# Fitting a nanobody to a helical face of a DUF488 family protein

How does a binder grip a surface where charged side chains sit right beside small or greasy ones? This site, on a DUF488 family protein from Bacilli, is mostly helical and mixes aspartates, glutamines and lysines with alanine and aromatic rings. A partner must cover the nonpolar parts without leaving buried polar groups unpaired.

Target sequence: MIQKKRIYDQYLADSDGKRILVDRLWPRGVKKSDAHVDDWAKALAPSNGLRKAWHQGDIDYSRFAQDYQKELSESDDAQAYCQKLLDWESQGTVTLLYAAKNQEENHVLVLMDYLDQFNKETEK

Starting nanobody (VHH): EVQLVESGGGLVQAGGSLRLFCAASGFTSSPGIMAWLRQAPGKRREWVALISKSDLKLYADSVKDRFTISRDNAKNTVSLQMNSLKPEDTAIYFCARRLSVALWLWGQGTQVTVSS

This is the structural model for those sequences.
Amino acid sequence: MIQKKRIYDQYLADSDGKRILVDRLWPRGVKKSDAHVDDWAKALAPSNGLRKAWHQGDIDYSRFAQDYQKELSESDDAQAYCQKLLDWESQGTVTLLYAAKNQEENHVLVLMDYLDQFNKETEK
Amino acid sequence: EVQLVESGGGLVQAGGSLRLFCAASGFTSSPGIMAWLRQAPGKRREWVALISKSDLKLYADSVKDRFTISRDNAKNTVSLQMNSLKPEDTAIYFCARRLSVALWLWGQGTQVTVSS
């Protein structure tokens, strides 16, 4: 199972499984020793340019989602991480960690949709 | 015609080391994602290591810190250095190259057997 959780929410050792940070920048106010992050997958985060365009209102969420999914598809590193996330999911729960406050419109929701499509398109 | 050919498998005692090699031929473009997978008898195939075009390296938890994937683009080879081998590492090891999102090309595989 792949789930999302804000990095500021409670760490649940028995249920969180693999905790993968998918932000490009380390979250403010979080010590690395306290974060229980198993891997920091920067390559899965949207580019700085795309993140800024979204946050400044230069593009809406629908356009952000399209451009972010295009970035994921065109990045060799992001594709390698997508494969790795599915491998971890086959062994248990994967929790995608992020800092964004908006829980209705964020890059992790887009990434989770992308991973669903990625899984359906892979050979297995 | 594209081919991947693995070599370097064999019998080794627990705690020993092996180095696997994968030679790629017939490809007209630079390699993308390359990987090593393994399949033990009666088990599904599992990912062991991946290497991206930019040299990002990702490993299965069970082999992390013991195995190292490397690429030599000039020779069109990928290798897997396997240290501190355990009996549970016994498997057929396959080299793989990603051709597209849904399509991987695999080699024939090479047997690695680790005795206790």
């Amino acid at each position: 199972m792949i789930q999302k959780k804000r990095i500021y929410d409670q760490y649940l050792a028995d249920s969180d499984g693999k905790r993968i940070l998918v932000d490009r920048l380390w979250p403010r106010g979080v010590k690395k020793s306290d974060a229980h992050v198993d891997d920091w997958a920067k390559a899965l985060a949207p580019s700085n340019g795309l993140r800024k365009a979204w946050h400044q209102g230069d593009i809406d969420y629908s356009r952000f989602a399209q451009d972010y999914q295009k970035e994921l598809s065109e990045s060799d590193d992001a594709q390698a991480y997508c494969q790795k996330l599915l491998d971890w999911e086959s062994q248990g729960t994967v929790t995608l960690l992020y800092a964004a406050k908006n829980q209705e419109e964020n890059h992790v929701l887009v990434l989770m949709d992308y991973l669903d499509q990625f899984n359906k398109e892979t050979e297995k | 015609e594209v081919q991947l050919v693995e070599s370097g498998g064999g019998l080794v005692q627990a705690g020993g080391s092996l180095r696997l090699f994968c030679a790629a031929s017939g490809f007209t473009s630079s390699p993308g994602i390359m990987a090593w997978l393994r399949q033990a008898p009666g088990k599904r195939r599992e990912w062991v290591a991946l290497i991206s075009k930019s040299d990002l390296k990702l490993y299965a938890d069970s082999v992390k810190d013991r195995f190292t994937i490397s690429r030599d683009n000039a020779k069109n080879t990928v290798s897997l250095q396997m240290n501190s081998l355990k009996p549970e590492d016994t498997a057929i090891y396959f080299c793989a190259r990603r051709l597209s999102v849904a399509l991987w090309l695999w080699g024939q595989g090479t047997q690695v057997t680790v005795s206790s």

All structures and outcomes here are computed, with each substitution's effect inferred from how a predicted interface is rated rather than from experiment. Numbering runs sequentially along each chain, not by an antibody scheme.

Initially, the nanobody's CDR2 loop lies along the target helix from Asp76 to Lys84. CDR1 meets the same helix, and CDR3 reaches target Gln79, Phe118 and Glu121. Each candidate is made from, and compared with, the best design so far, called the template. Substitutions always refer to the nanobody.

## p.Ser30Asn/p.Lys57Thr

Q: Neither Ser30 in CDR1 nor Lys57 in CDR2 touches the target consistently. What happens when they become asparagine and threonine?

A: The candidate ranks far worse, with no dependable binding arrangement. The contacts do not explain this, though either residue might help shape its loop. The template stays.

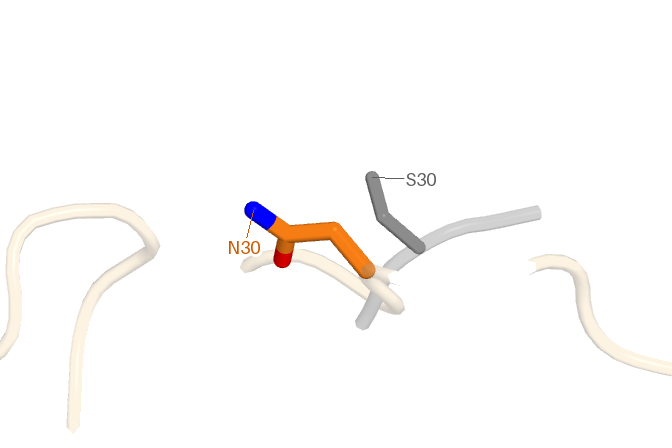
Close-up of p.Ser30Asn, with no target residue near enough to draw; in all close-ups the old side chain is gray, the new one orange and the target blue. These views use one predicted model apiece and draw its polar contacts as dashes; some don't hold up in repeat predictions, and the text doesn't count them.

## p.Ser52Gly

Q: Ser52 in CDR2 rests against target Asp76 and Asp77 and hydrogen-bonds to Asp77. How does glycine compare?

A: It is predicted to bind much worse and is dropped. The nanobody's placement becomes uncertain, plausibly because glycine has no hydroxyl to offer the aspartate and loosens the loop.

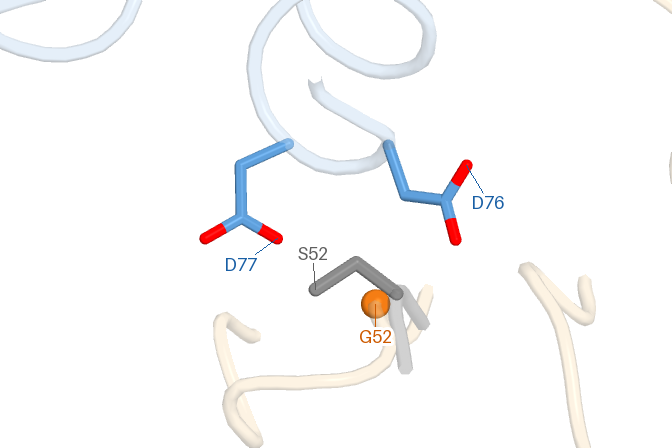
p.Ser52Gly beside target Asp76 and Asp77.

## p.Ile33Val

Q: Ile33 in CDR1 lies against target Asp76, Gln79 and Ala80. What does valine, one carbon smaller, do here?

A: It ranks better and becomes the template. Val33 keeps the Asp76 and Ala80 contacts, loses Gln79 and gains a backbone hydrogen bond to Asp76. The shorter side chain may let the main chain settle closer to the helix.

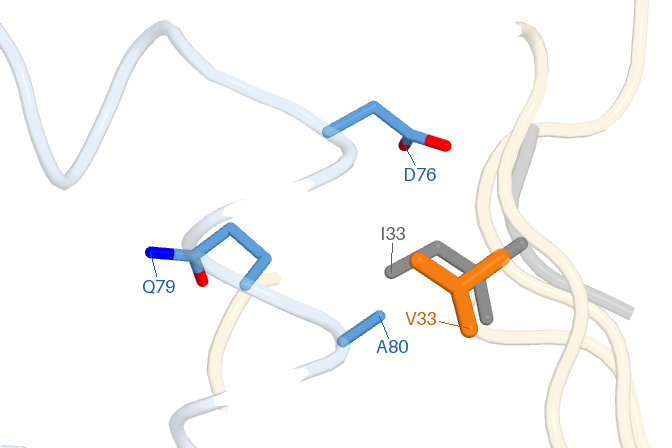
p.Ile33Val with target Asp76, Gln79 and Ala80.

## p.Gly32Arg/p.Leu56Ala/p.Ala102Leu

Q: Gly32 in CDR1 grazes target Asp76, Leu56 in CDR2 covers Asp77 and Tyr81, and Ala102 in CDR3 meets Glu121 and Thr122. How does this redistribution of bulk fare?

A: It is far inferior by the score, yields no reliable complex and is discarded. Alanine probably uncovers Tyr81, while arginine or leucine could crowd its surroundings, but their effects cannot be separated.

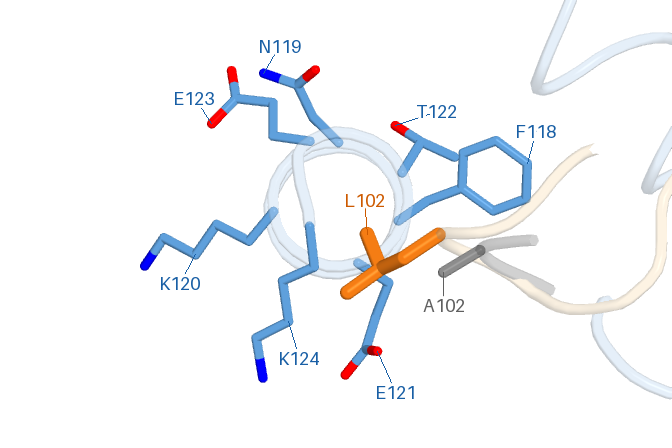
p.Ala102Leu, overlaid on the template's pose, near target residues Phe118 through Lys124.

## p.Val33Thr/p.Ser54Asp/p.Leu103Lys

Q: Val33 contacts target Asp76 and Ala80, Ser54 in CDR2 hydrogen-bonds to Asp77, and Leu103 in CDR3 has no regular partner. What follows from making all three more polar?

A: The set is predicted to destabilize the complex greatly and is not kept. No trustworthy placement emerges. One suspect is the new Asp54, which would replace a hydrogen-bond donor with a negative charge beside target Asp77.

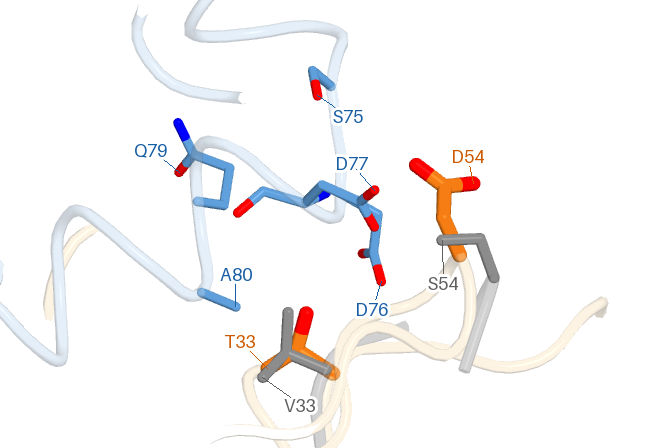
p.Val33Thr/p.Ser54Asp, overlaid on the template's pose, near target Asp76, Asp77, Gln79 and Ala80.

## p.Gly32Pro/p.Leu56Gly

Q: Gly32 only brushes target Asp76, while Leu56 leans on Asp77 and Tyr81. What is the effect of stiffening CDR1 and making CDR2 more flexible?

A: The pair ranks much worse, leaving the docking unresolved and the template unchanged. Proline may distort CDR1, and glycine removes the surface that meets Tyr81. Both candidates that shorten Leu56 also replace Gly32, so either position could be responsible.

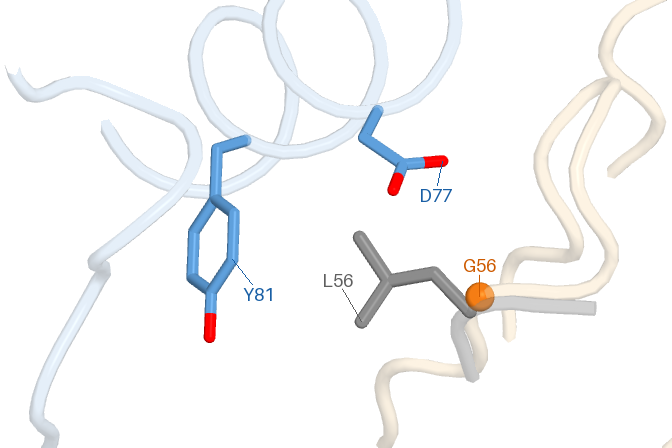
p.Leu56Gly, overlaid on the template's pose, with target Asp77 and Tyr81.

## p.Pro31Gly/p.Lys53Leu/p.Val101Thr

Q: Pro31 in CDR1 has no lasting contact, Lys53 in CDR2 touches target Asp76 and hydrogen-bonds to it through the backbone, and Val101 in CDR3 touches Phe118. How does this combination compare?

A: It is predicted to bind better, and all three substitutions carry forward. Leu53 keeps both interactions with Asp76, suggesting that a positive charge is unnecessary there. Gly31 and Thr101 make no consistent contact. Nanobody Arg98 leaves target Gln79 to meet Phe118 and hydrogen-bond to Thr122, while Val33 picks up Gln79. The loops may be settling differently, but no single substitution can be credited.

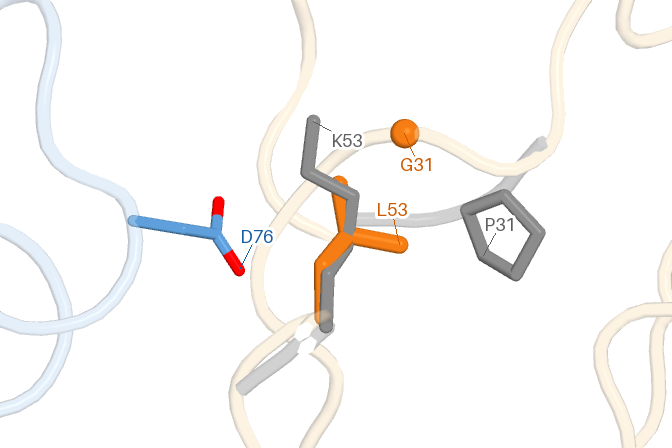
p.Pro31Gly/p.Lys53Leu with target Asp76.

## p.Ser54Tyr

Q: Ser54 hydrogen-bonds to target Asp77. What happens with tyrosine, which also carries a hydroxyl?

A: The candidate is greatly inferior by the score and is set aside, its binding mode undefined. The ring holds the hydroxyl much farther from the backbone, probably beyond the spot where it could pair with Asp77.

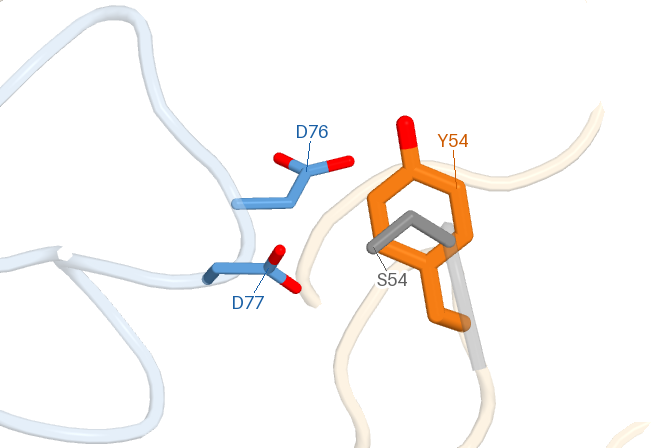
p.Ser54Tyr near target Asp76 and Asp77.

## p.Leu50His

Q: Leu50 in CDR2 sits against target Gln83 and Lys84. How does histidine suit these polar neighbors?

A: Predicted binding is much worse, with no settled orientation, so leucine stays. Glutamine and lysine have hydrocarbon stems that leucine can nestle against, and a flat, polar ring likely fits them poorly.

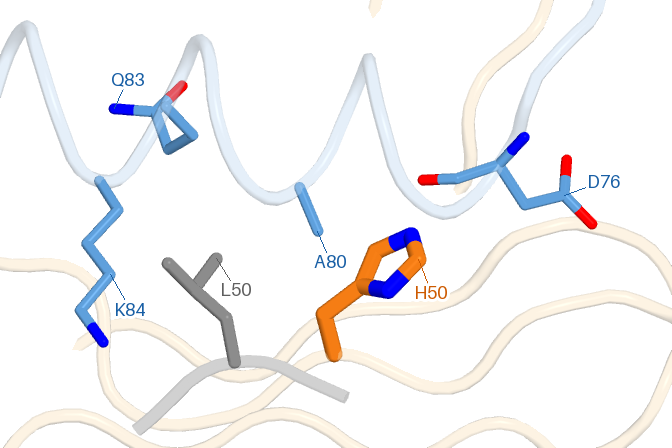
p.Leu50His with target Asp76, Ala80, Gln83 and Lys84.

## p.Ser100Arg/p.Leu103Thr

Q: In CDR3, Ser100 has no regular target partner, and Leu103 now touches target Lys124. What do arginine and threonine bring?

A: This candidate is superior by the score and takes over as the template. Arg100 makes no persistent contact, Thr103 only skims target Glu121, and nanobody Arg98 loses its hydrogen bond to Thr122. These contacts do not account for the gain, although added positive charge might suit the acidic residues of the site.

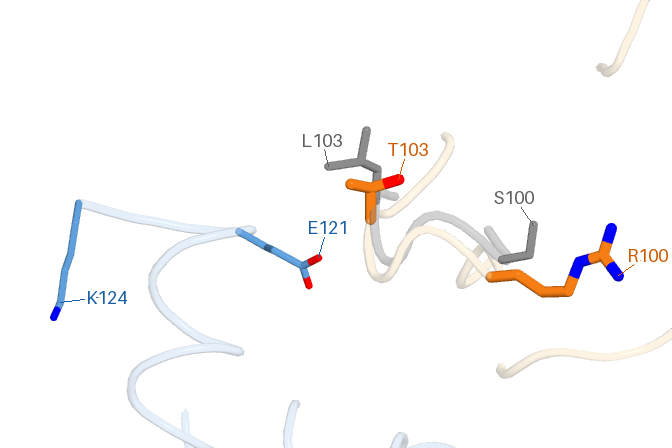
p.Ser100Arg/p.Leu103Thr with target Glu121 and Lys124.

## p.Ser52Met/p.Ser54Met/p.Leu58Asn

Q: Both serines hydrogen-bond to target Asp77, and Leu58 in CDR2 spans Ala80, Tyr81 and Lys84. What if these polar and nonpolar roles are reversed?

A: The result ranks far below the template, which is retained. No credible docking is found. Methionines cannot replace the hydroxyls, and asparagine is a poor cover for a greasy patch, so any of the three could contribute.

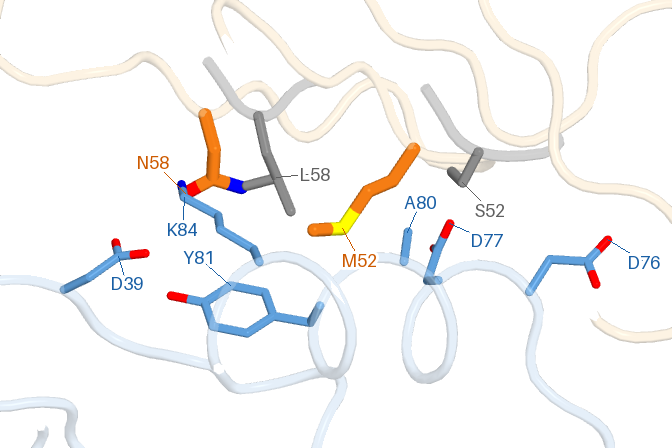
p.Ser52Met/p.Leu58Asn with target residues including Asp76, Asp77, Ala80, Tyr81 and Lys84.

## p.Ser52Val/p.Arg98Lys

Q: Ser52 touches target Asp76 and bonds to Asp77, while Arg98 in CDR3 lies against Phe118. How do valine and lysine perform?

A: Together they are predicted to destabilize the complex severely, leaving its geometry in doubt, and neither is adopted. Valine lacks the hydroxyl, which may be explanation enough. Lysine keeps the charge but not arginine's flat end group, and its own effect is unknown.

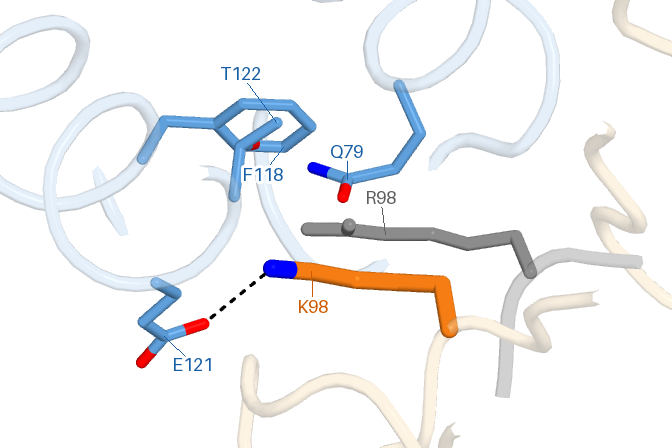
p.Arg98Lys with target Gln79, Phe118, Glu121 and Thr122.

## p.Ser52Gly on the current template

Q: Ser52 still contacts target Asp76 and Asp77, but all three CDRs have changed since glycine was first tried. How does it fare in this setting?

A: Again it ranks far worse, without a well-defined complex, and serine remains. The intervening substitutions apparently do not make up for the missing hydrogen bond to Asp77.

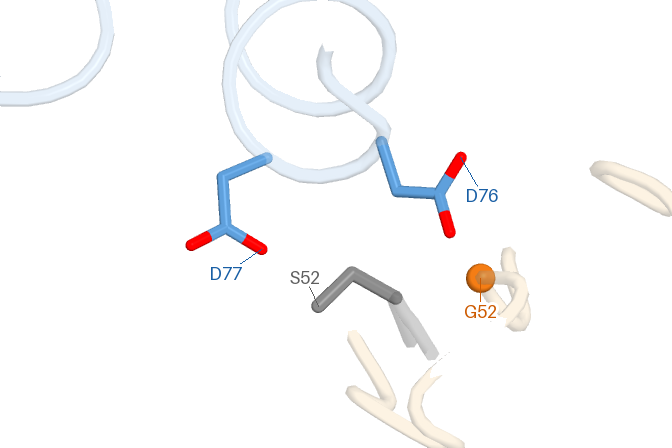
p.Ser52Gly next to target Asp76 and Asp77.

## p.Val33Tyr/p.Leu58Tyr

Q: Val33 meets target Asp76, Gln79 and Ala80, and Leu58 meets Ala80, Tyr81 and Lys84. What comes of putting tyrosine at both positions?

A: The candidate is predicted to bind far worse and is not carried forward. Its position on the target is uncertain. Both residues already lie against little Ala80, so either ring might push the nanobody off the helix.

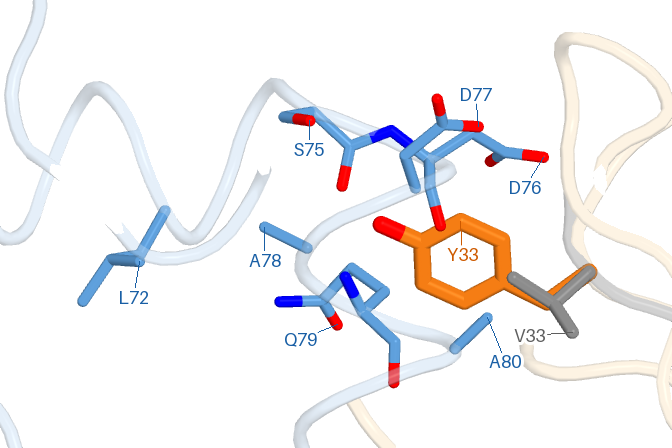
p.Val33Tyr, overlaid on the template's pose, near target Leu72 and Ser75 through Ala80.

## p.Ser52Gln

Q: Ser52 hydrogen-bonds to target Asp77 while touching Asp76. What does glutamine, another hydrogen-bond donor, do in its place?

A: By the score it is far inferior, with no convincing fit, and the template stands. Glutamine is probably too long for this spot. Taken with glycine, valine and methionine, it suggests a need for both small size and a donor group.

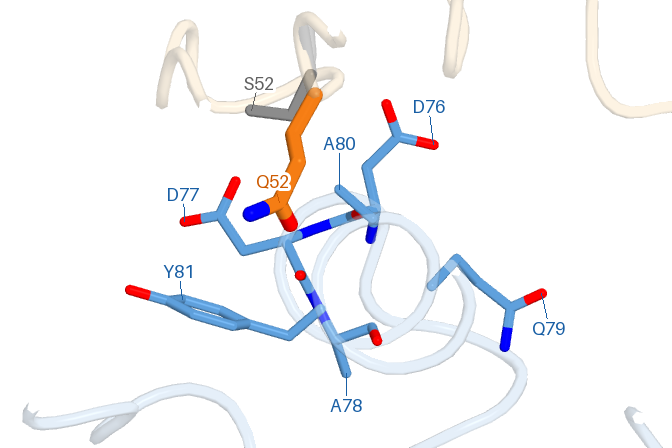
p.Ser52Gln, overlaid on the template's pose, near target Asp76 through Tyr81.

## p.Val33His

Q: Val33 touches target Asp76, Gln79 and Ala80, and its backbone bonds to Asp76. How does histidine compare?

A: Histidine ranks much worse, gives no dependable placement and is not kept. Its ring likely prevents close approach to the helix. That reading fits valine's advantage over isoleucine and the tyrosine result, while the similarly compact threonine is tested only alongside other substitutions.

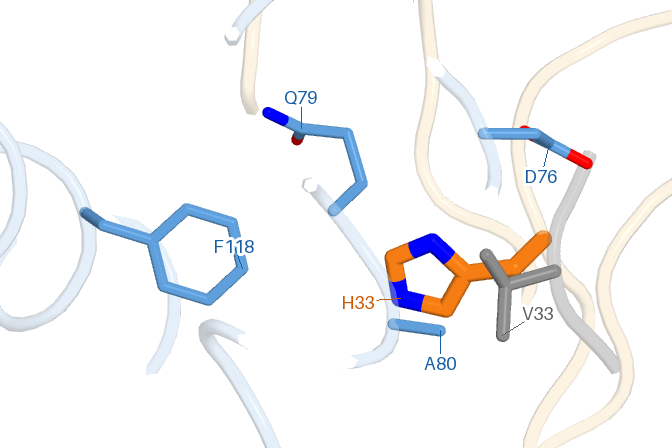
p.Val33His with target Asp76, Gln79, Ala80 and Phe118.

## What this target wants

The best design carries p.Pro31Gly/p.Ile33Val/p.Lys53Leu/p.Ser100Arg/p.Val101Thr/p.Leu103Thr. It ranks far better than the start, and its interface is predicted with confidence.

Final nanobody: EVQLVESGGGLVQAGGSLRLFCAASGFTSSGGVMAWLRQAPGKRREWVALISLSDLKLYADSVKDRFTISRDNAKNTVSLQMNSLKPEDTAIYFCARRLRTATWLWGQGTQVTVSS

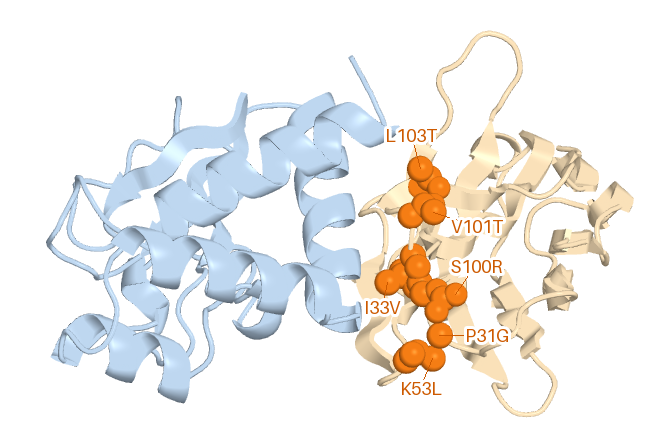
The whole final complex, with the target pale blue, the nanobody pale orange and side chains that differ from the start as orange spheres.

The predictions favor an interface centered on CDR2. Nanobody positions 52 and 54 call for serines, whose short side chains hydrogen-bond to target Asp77. Position 33 favors compact, nonpolar valine against target Asp76, Gln79 and Ala80. Both Val33 and Leu53 bond to Asp76 through their backbones.

Along the helix, the models favor keeping three nanobody leucines: Leu50 against target Gln83 and Lys84, Leu56 against Asp77 and Tyr81, and Leu58 against Ala80, Tyr81 and Lys84. Only Leu50 is tested alone. Nanobody Arg98 adds a contact with target Phe118.

Other modelled supports are never varied. Nanobody Trp47 meets target Gln83 and Asp87, Trp104 hydrogen-bonds to Gln83, the Tyr59 backbone bonds to Lys84, and Asp61 forms a salt bridge with Lys18.

The predictions leave most room for change at nanobody positions 31, 53, 100, 101 and 103, although distance from the target does not guarantee tolerance. They argue against replacing either serine and against rings at 33 or 50. Less certainly, they also disfavor replacing Gly32, shortening Leu56, changing Leu58 or placing negative charge beside target Asp77.